User: The target is a putative gamma-glutamylcyclotransferase from a Verrucomicrobiales bacterium: MSCTSEDWTIGIKIARQPYKMNLFIYGTLMVPKIWDTVTLCPDPVSIPGELFHHRIQRVKHGDFPAIVADPDSPSPIPGLVIQNVSVAALDRLDQYEDEFYERVSVSIITEKSTIEAQVYRVPLELANEILSTDLWSLEWFEEEALERYWNRLFA

The starting antibody Fv is: VH: QVQLQESGPGLVKPSQTLSLSCTVSGGSVSESGYLWSWIRQYPGKGLEWIGYIFSGKKTKYNPSLKSRITISQHTSENQFSLKLNSVTVADTAVYYCARRSIAFGSPDYVDIWGQGTMVTVSS VL: QSVLTQPPSASGSPGQSVTISCTGTSSDNGRFNIMSWYQHHPGKAPKLIISEVNQRPSGVPDRFSGSKSGNTASLTVSGLQAEDEAEYYCSSRRGGKSIVFGGGTKLTVL

This is the structural model for those sequences.
Amino acid sequence: MSCTSEDWTIGIKIARQPYKMNLFIYGTLMVPKIWDTVTLCPDPVSIPGELFHHRIQRVKHGDFPAIVADPDSPSPIPGLVIQNVSVAALDRLDQYEDEFYERVSVSIITEKSTIEAQVYRVPLELANEILSTDLWSLEWFEEEALERYWNRLFA
Amino acid sequence: QVQLQESGPGLVKPSQTLSLSCTVSGGSVSESGYLWSWIRQYPGKGLEWIGYIFSGKKTKYNPSLKSRITISQHTSENQFSLKLNSVTVADTAVYYCARRSIAFGSPDYVDIWGQGTMVTVSS
Amino acid sequence: QSVLTQPPSASGSPGQSVTISCTGTSSDNGRFNIMSWYQHHPGKAPKLIISEVNQRPSGVPDRFSGSKSGNTASLTVSGLQAEDEAEYYCSSRRGGKSIVFGGGTKLTVL
Repeated sequence: MSCTSEDWTIGIKIARQPYKMNLFIYGTLMVPKIWDTVTLCPDPVSIPGELFHHRIQRVKHGDFPAIVADPDSPSPIPGLVIQNVSVAALDRLDQYEDEFYERVSVSIITEKSTIEAQVYRVPLELANEILSTDLWSLEWFEEEALERYWNRLFA
Repeated sequence: QVQLQESGPGLVKPSQTLSLSCTVSGGSVSESGYLWSWIRQYPGKGLEWIGYIFSGKKTKYNPSLKSRITISQHTSENQFSLKLNSVTVADTAVYYCARRSIAFGSPDYVDIWGQGTMVTVSS
Repeated sequence: QSVLTQPPSASGSPGQSVTISCTGTSSDNGRFNIMSWYQHHPGKAPKLIISEVNQRPSGVPDRFSGSKSGNTASLTVSGLQAEDEAEYYCSSRRGGKSIVFGGGTKLTVL
């Protein structure tokens, strides 16, 4: 299965459209081997960035995080803007992400500019049922949770 | 303990609409984190996934049946339902309702099955 | 048609071990722990016995275990008992939270 964008309009004879989209990642996908395994698109072009007006918490019964809109959040969420995500990679990401995520457009603040990207987040109405009160960080995940997360889901 | 029970007619004529309900007891059809699902088993054959509803609105259907399926949530009765239009003899099966647990980004499994209801399509 | 292939039957004597295989055509089965197993006694509701390749729900005897190698998942039933005689179905995920089932294996305890 190819990583690169192709004309994915199956069964339709229309003009080929270049597929370009940016994806903001903030959780387990920031670990390169998880990204590579999920998307089959290693070494993506990425830019560091921050997402404002959201909070991040550990999902109940899981080692991974989710975010929810929170206009009052005092801190931005650090992450990466992945550029030029192919249709194939996006399909694999949609299969990887739980049904309770929505994929929506957001503005990401980077060193040089504001970039429009899509992000997976929990709808506000589901937050209390999905999110725990536990904090989540990439450092904690890599040090304390990655091995069991990997072994449960991939190995 | 959550339990699921199918109800509906056991006999349906060709070209009619098959309508089934699933009653949830010991829990709520409105509880998030689950895909409320329909699965069927042909006589002497294996299992086939029909579709699900999530969060009362979001549906996904088996592509081979997609144009004929409607799955709905009926919160006041604590039920969800299946309608299958334009049935033929090939739709004769045991129909199960099922609860599918959403898990950690990859796994997808049925944690609770109903008892099943036999539906025969015959003139 | 199922994209998961199981043998149609398996058998063993009480106390023995039997392994039932389930092979998928999608590389997703090797990449992710998305295979599950169900036990179905005629006239009863099917029952989840293994999820996520090797996770055993509470209440399932520890003589049931699961594993995978590549795109093939395996269910092993050790210490066979008469009540283990049933049909066993594997399942996997197929794009966008679709679920697919294997054709089933009838396990006979001799």

Where is the site?

Expert: VH meets the target's E97–F100 loop, F64, and helical L126 and E129. VL lies against V38, Q95 and R152–F154. Numbering is sequential along each chain, and residues without VH or VL belong to the target. All structures and binding effects here are computed, not measured.

User: What does the first trial, VH I102->Y with VL G96->N and VL K97->S, do?

Expert: VH I102 rests on D98, E99 and F100, VL G96 grazes Q95, and VL K97 contacts D98. Predicted binding is weaker than for the reference, meaning the best design so far. The tyrosine hydrogen-bonds to D98 and the serine meets E99, but removing a lysine beside this acidic loop may cost more.

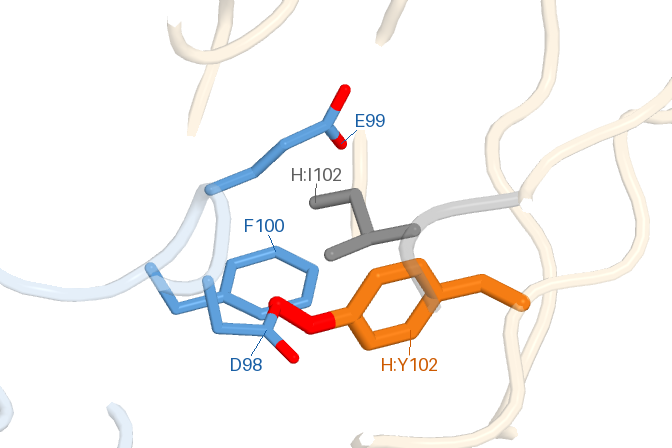
VH I102->Y beside D98, E99 and F100, with the old side chain gray, the new one orange and target residues blue. The close-ups each come from a single predicted structure, whose polar contacts are dashed; only those that persist from model to model count as bonds in the text.

User: And VL N33->S with VL R94->G?

Expert: VL N33, in CDR-L1, hydrogen-bonds to the backbone of N151, R152 and L153; VL R94 has no stable partner. Predicted affinity decreases sharply. Serine merely brushes A155, so the missing backbone bonds are a likely cause.

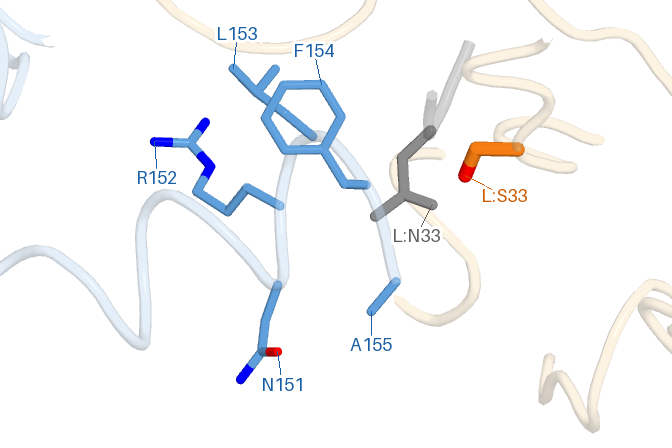
VL N33->S beside N151–A155.

User: What about VH S32->R, VH F54->W and VL N33->Q?

Expert: VH S32 hydrogen-bonds to E129, VH F54 covers E99, F100 and L126, and VL N33 holds the N151–L153 backbone. The predicted loss is large. Arginine forms a salt bridge with E129, but tryptophan leaves L126, and glutamine, perhaps too long, loses the backbone bonds.

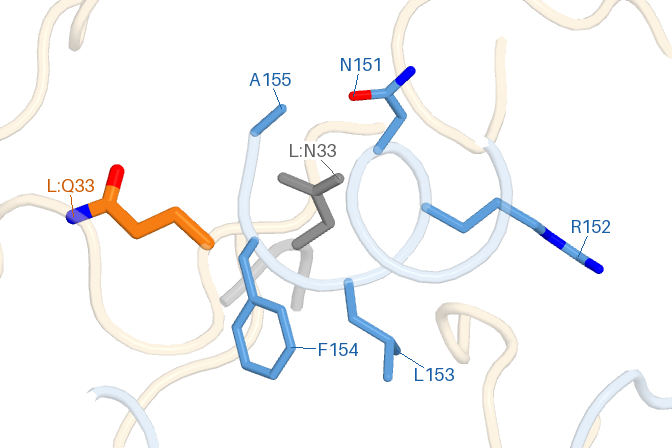
VL N33->Q beside N151–A155.

User: How do VH F54->M, VH S106->H and VL R93->L fare?

Expert: VH F54 sits on E99, F100 and L126, VH S106 skims D98 and L153, and VL R93 bonds to the Q95 backbone. Predicted binding is greatly reduced. No reliable placement emerges, so contacts cannot explain why.

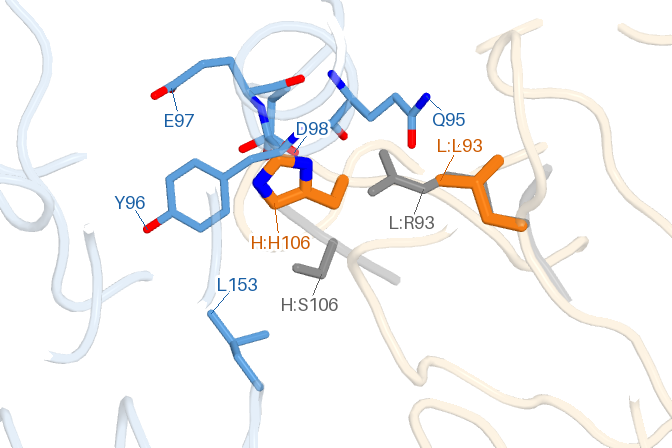
VH S106->H and VL R93->L overlaid on the earlier pose, near Q95–D98 and L153.

User: And VH S55->P, VL G95->S and VL G96->Y?

Expert: VH S55 lightly touches L126, and both glycines graze Q95. This set is predicted to impair binding severely. The modelled complex is uncertain; these loops may need backbone shapes that the replacements disfavor.

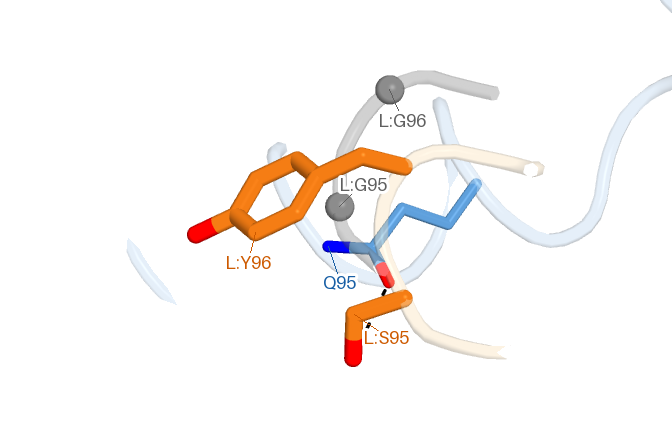
VL G95->S and VL G96->Y near Q95.

User: What happens with VH G33->F, VH F104->K and VH G105->P?

Expert: VH G33 has no regular contact; in CDR-H3, VH F104 leans on F64 and the VH G105 backbone bonds to D98. Predicted binding is stronger, and all three enter the reference. The new phenylalanine reaches V59, K60, F100 and I130, and proline meets L153. Lysine lies along F64 and Y96, pairs with E97, and bonds to D98 through its backbone. Added nonpolar burial and charge pairing plausibly help, though their shares cannot be separated.

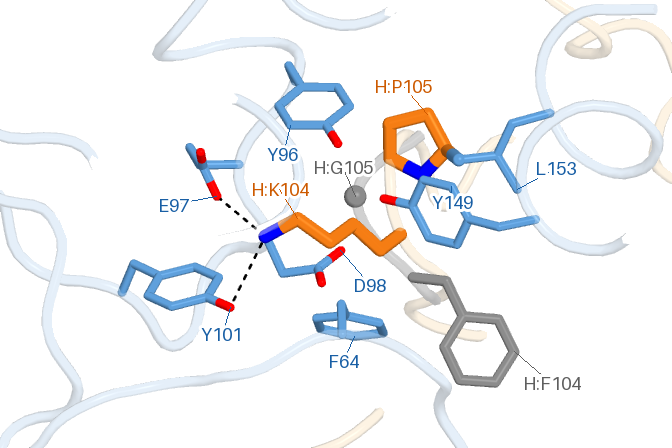
VH F104->K and VH G105->P among F64, Y96, E97, D98 and L153.

User: From there, VH F54->V, VL N33->L and VL Q55->F?

Expert: VH F54 contacts E99 and F100, VL N33 holds N151–F154, and VL Q55 touches R152. Predicted affinity decreases steeply. The binder has no dependable position, though leucine's inability to form side-chain hydrogen bonds may contribute.

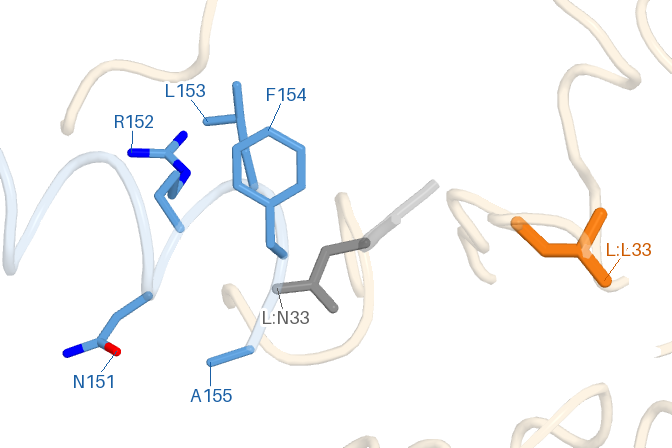
VL N33->L overlaid on the earlier pose, beside N151–A155.

User: What of VH E31->S with VH I102->T?

Expert: VH E31 lacks a steady partner, while VH I102 rests on D98 and F100. Predicted binding is improved, and both carry forward. Serine grazes E129 and threonine only skims D98 and F100, while neighboring VH S32 and VH F33 gain contact with E129. Removing a negative charge near E129 may let CDR-H1 settle closer.

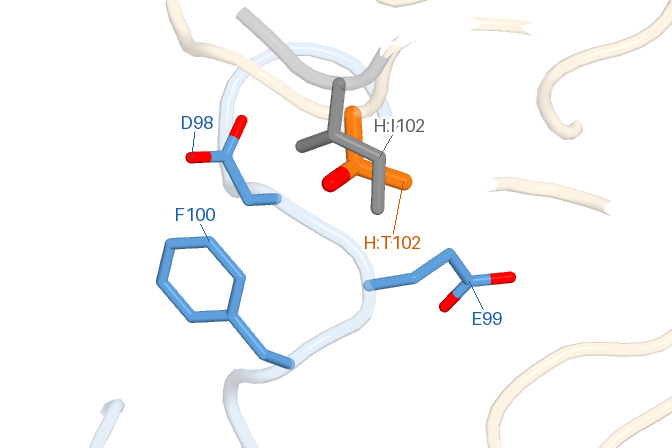
VH I102->T beside D98, E99 and F100.

User: And VH S30->G, VH S31->L and VH F33->Y?

Expert: Both serines brush E129, and VH F33 nestles against F100, E129 and I130. Predicted binding is much weaker. Glycine and leucine still brush E129, but tyrosine loses F100 and scarcely reaches the others. Its hydroxyl may suit this largely nonpolar patch poorly.

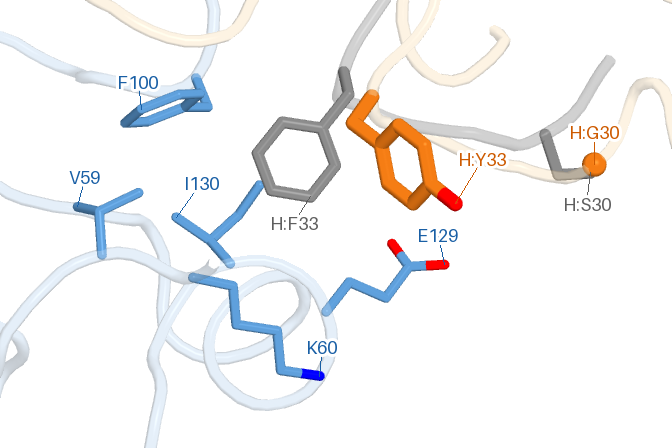
VH F33->Y and VH S30->G with F100, E129 and I130.

User: How about VH K104->N, VL R31->H and VL Q55->Y?

Expert: VH K104 pairs with E97 amid aromatic rings. VL R31 bonds to the T37 and V38 backbones and touches L40, while VL Q55 grazes R152. A large predicted loss follows. Asparagine bonds to Y149 and the Y96 backbone, histidine keeps only L40, and tyrosine finds no partner. The lost salt bridge may matter most.

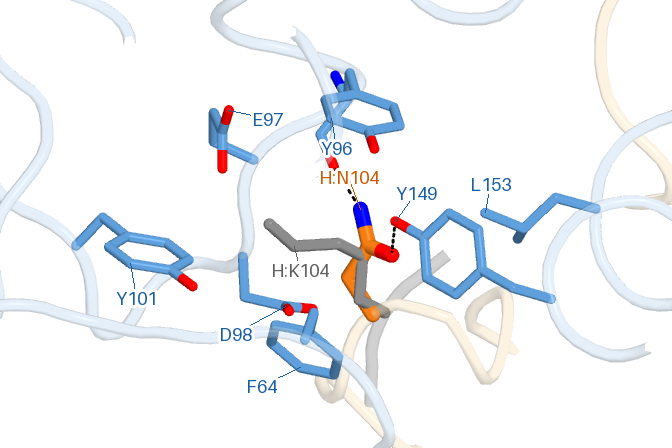
VH K104->N among F64, Y96, E97 and Y149.

User: What do VH F54->Y and VL G95->N do?

Expert: VH F54 spans E99, F100 and L126; VL G95 skims Q95. Predicted affinity decreases. Tyrosine keeps E99 and F100, and asparagine makes no lasting contact. Both the ring and VH S32 lose L126, which may explain the decline.

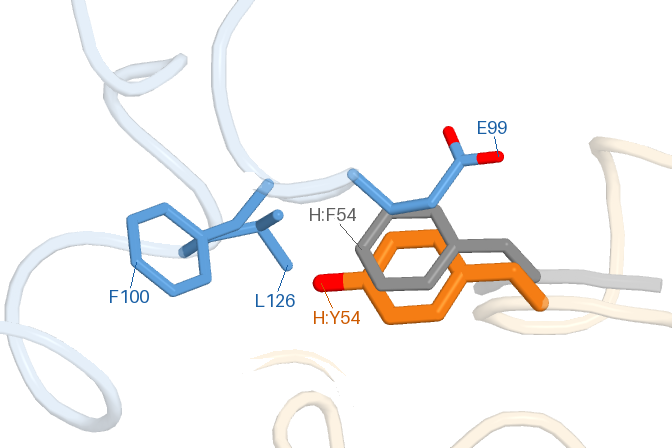
VH F54->Y beside E99, F100 and L126.

User: And VL N33->S paired with VL G95->F?

Expert: VL N33 engages N151–F154, and VL G95 lightly meets Q95. Predicted binding is strongly reduced. Phenylalanine gains R92 and Q95, but serine holds nothing, again suggesting that the asparagine's bonds matter.

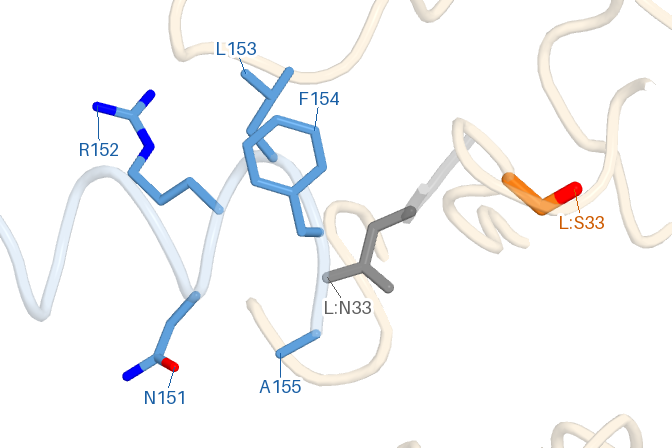
VL N33->S near N151–A155.

User: What about VH F33->L, VH K58->Y and VH D108->G?

Expert: VH F33 contacts F100, E129 and I130, VH K58 holds E99 by a salt bridge and a hydrogen bond, and VH D108 has no stable contact. The trio is predicted to impair binding. The binder shifts, with tyrosine on F100 and L126 and leucine just reaching H61. That packing probably fails to repay the lost bonds to E99 and E129.

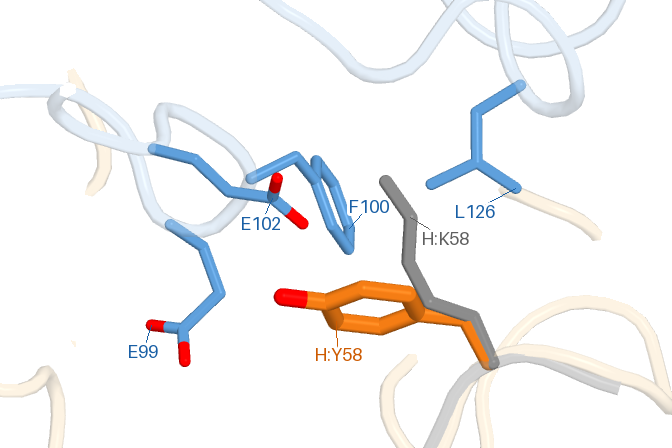
VH K58->Y near E99, F100 and L126, with the old binder overlaid on the new pose.

User: And VH Y52->F with VL R94->L?

Expert: VH Y52 lies against E99 and hydrogen-bonds to it; VL R94 has no consistent partner. Predicted binding is far weaker. Phenylalanine hardly reaches E99, and leucine grazes Q95. The missing hydroxyl is a likely cause, although both trials replacing VL R94 fare badly, so that arginine may matter indirectly.

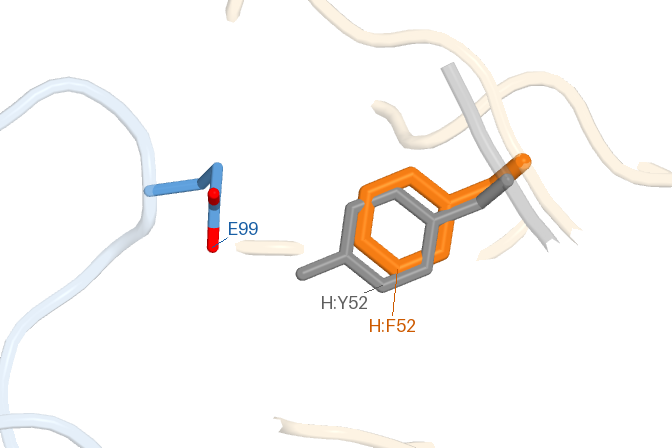
VH Y52->F beside E99.

User: How do VH P107->G and VL R31->I fare?

Expert: VH P107 makes no lasting contact. VL R31 bonds to the T37 and V38 backbones and sits near the likewise positive R92. Predicted affinity increases, and the pair joins the reference. Isoleucine fits against V38, R92, Q95 and Y96, glycine brushes R152, and the VH K104 backbone gains a bond to R152. Relieved repulsion, nonpolar packing and a freer CDR-H3 could all contribute.

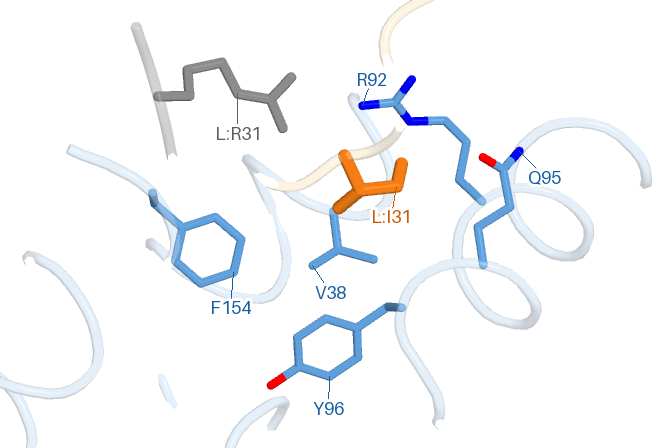
VL R31->I among V38, R92, Q95 and Y96, with the old binder overlaid on the new pose.

User: And VH K104->T with VL R93->H?

Expert: VH K104 contacts F64, Y96, E97, D98 and R152, while VL R93 bonds to the Q95 backbone. The result is a large predicted loss. Threonine touches only R152 and histidine disengages. Both are probably too short to reach the acidic loop and the helix before it as their predecessors do.

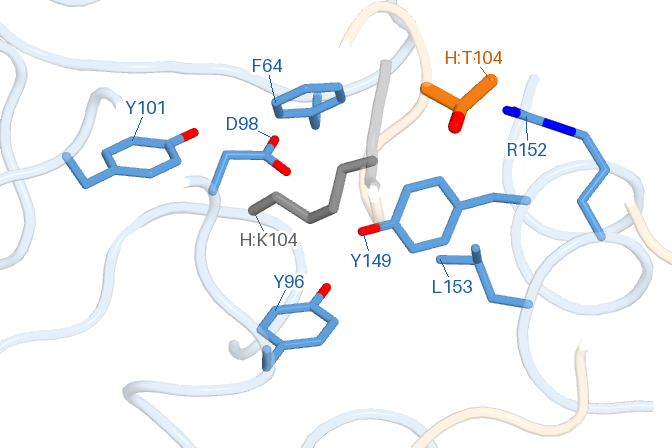
VH K104->T among F64, Y96, D98 and R152.

User: Which design is best overall?

Expert: It carries VH E31->S, VH G33->F, VH I102->T, VH F104->K, VH G105->P, VH P107->G and VL R31->I, and its predicted binding is far stronger than the starting design's: VH: QVQLQESGPGLVKPSQTLSLSCTVSGGSVSSSFYLWSWIRQYPGKGLEWIGYIFSGKKTKYNPSLKSRITISQHTSENQFSLKLNSVTVADTAVYYCARRSTAKPSGDYVDIWGQGTMVTVSS VL: QSVLTQPPSASGSPGQSVTISCTGTSSDNGIFNIMSWYQHHPGKAPKLIISEVNQRPSGVPDRFSGSKSGNTASLTVSGLQAEDEAEYYCSSRRGGKSIVFGGGTKLTVL

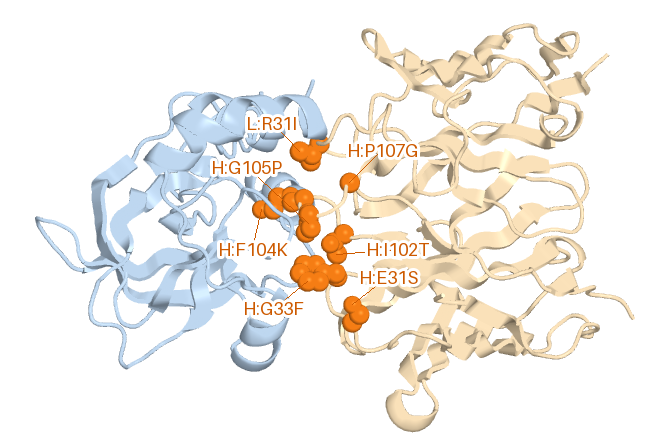
The final complex, with the target pale blue, the binder pale orange and side chains that differ from the start as orange spheres.

User: What does this target want from a binder?

Expert: The predictions favor positive charges and hydrogen-bond donors around the acidic loop: VH K104 for E97, and VH Y52, VH K58 and VL K97 for E99. They favor phenylalanines around F100, with VH F33 extending to I130 and VH F54 to L126, and small polar VH S31 and VH S32 facing E129. In CDR-H3, compact VH T102 and VH P105 accompany flexible VH G107.

On the VL side, they favor nonpolar VL I31 near V38 and R92, VL R93 reaching the Q95 backbone, and VL N33 against the backbone at the target's C-terminus.

They argue against replacing VL N33, shortening VH K104, exchanging the phenylalanines around F100, removing the VH Y52 hydroxyl, or enlarging VL G95 and VL G96. Every trial combines replacements, so each single-position preference remains an inference.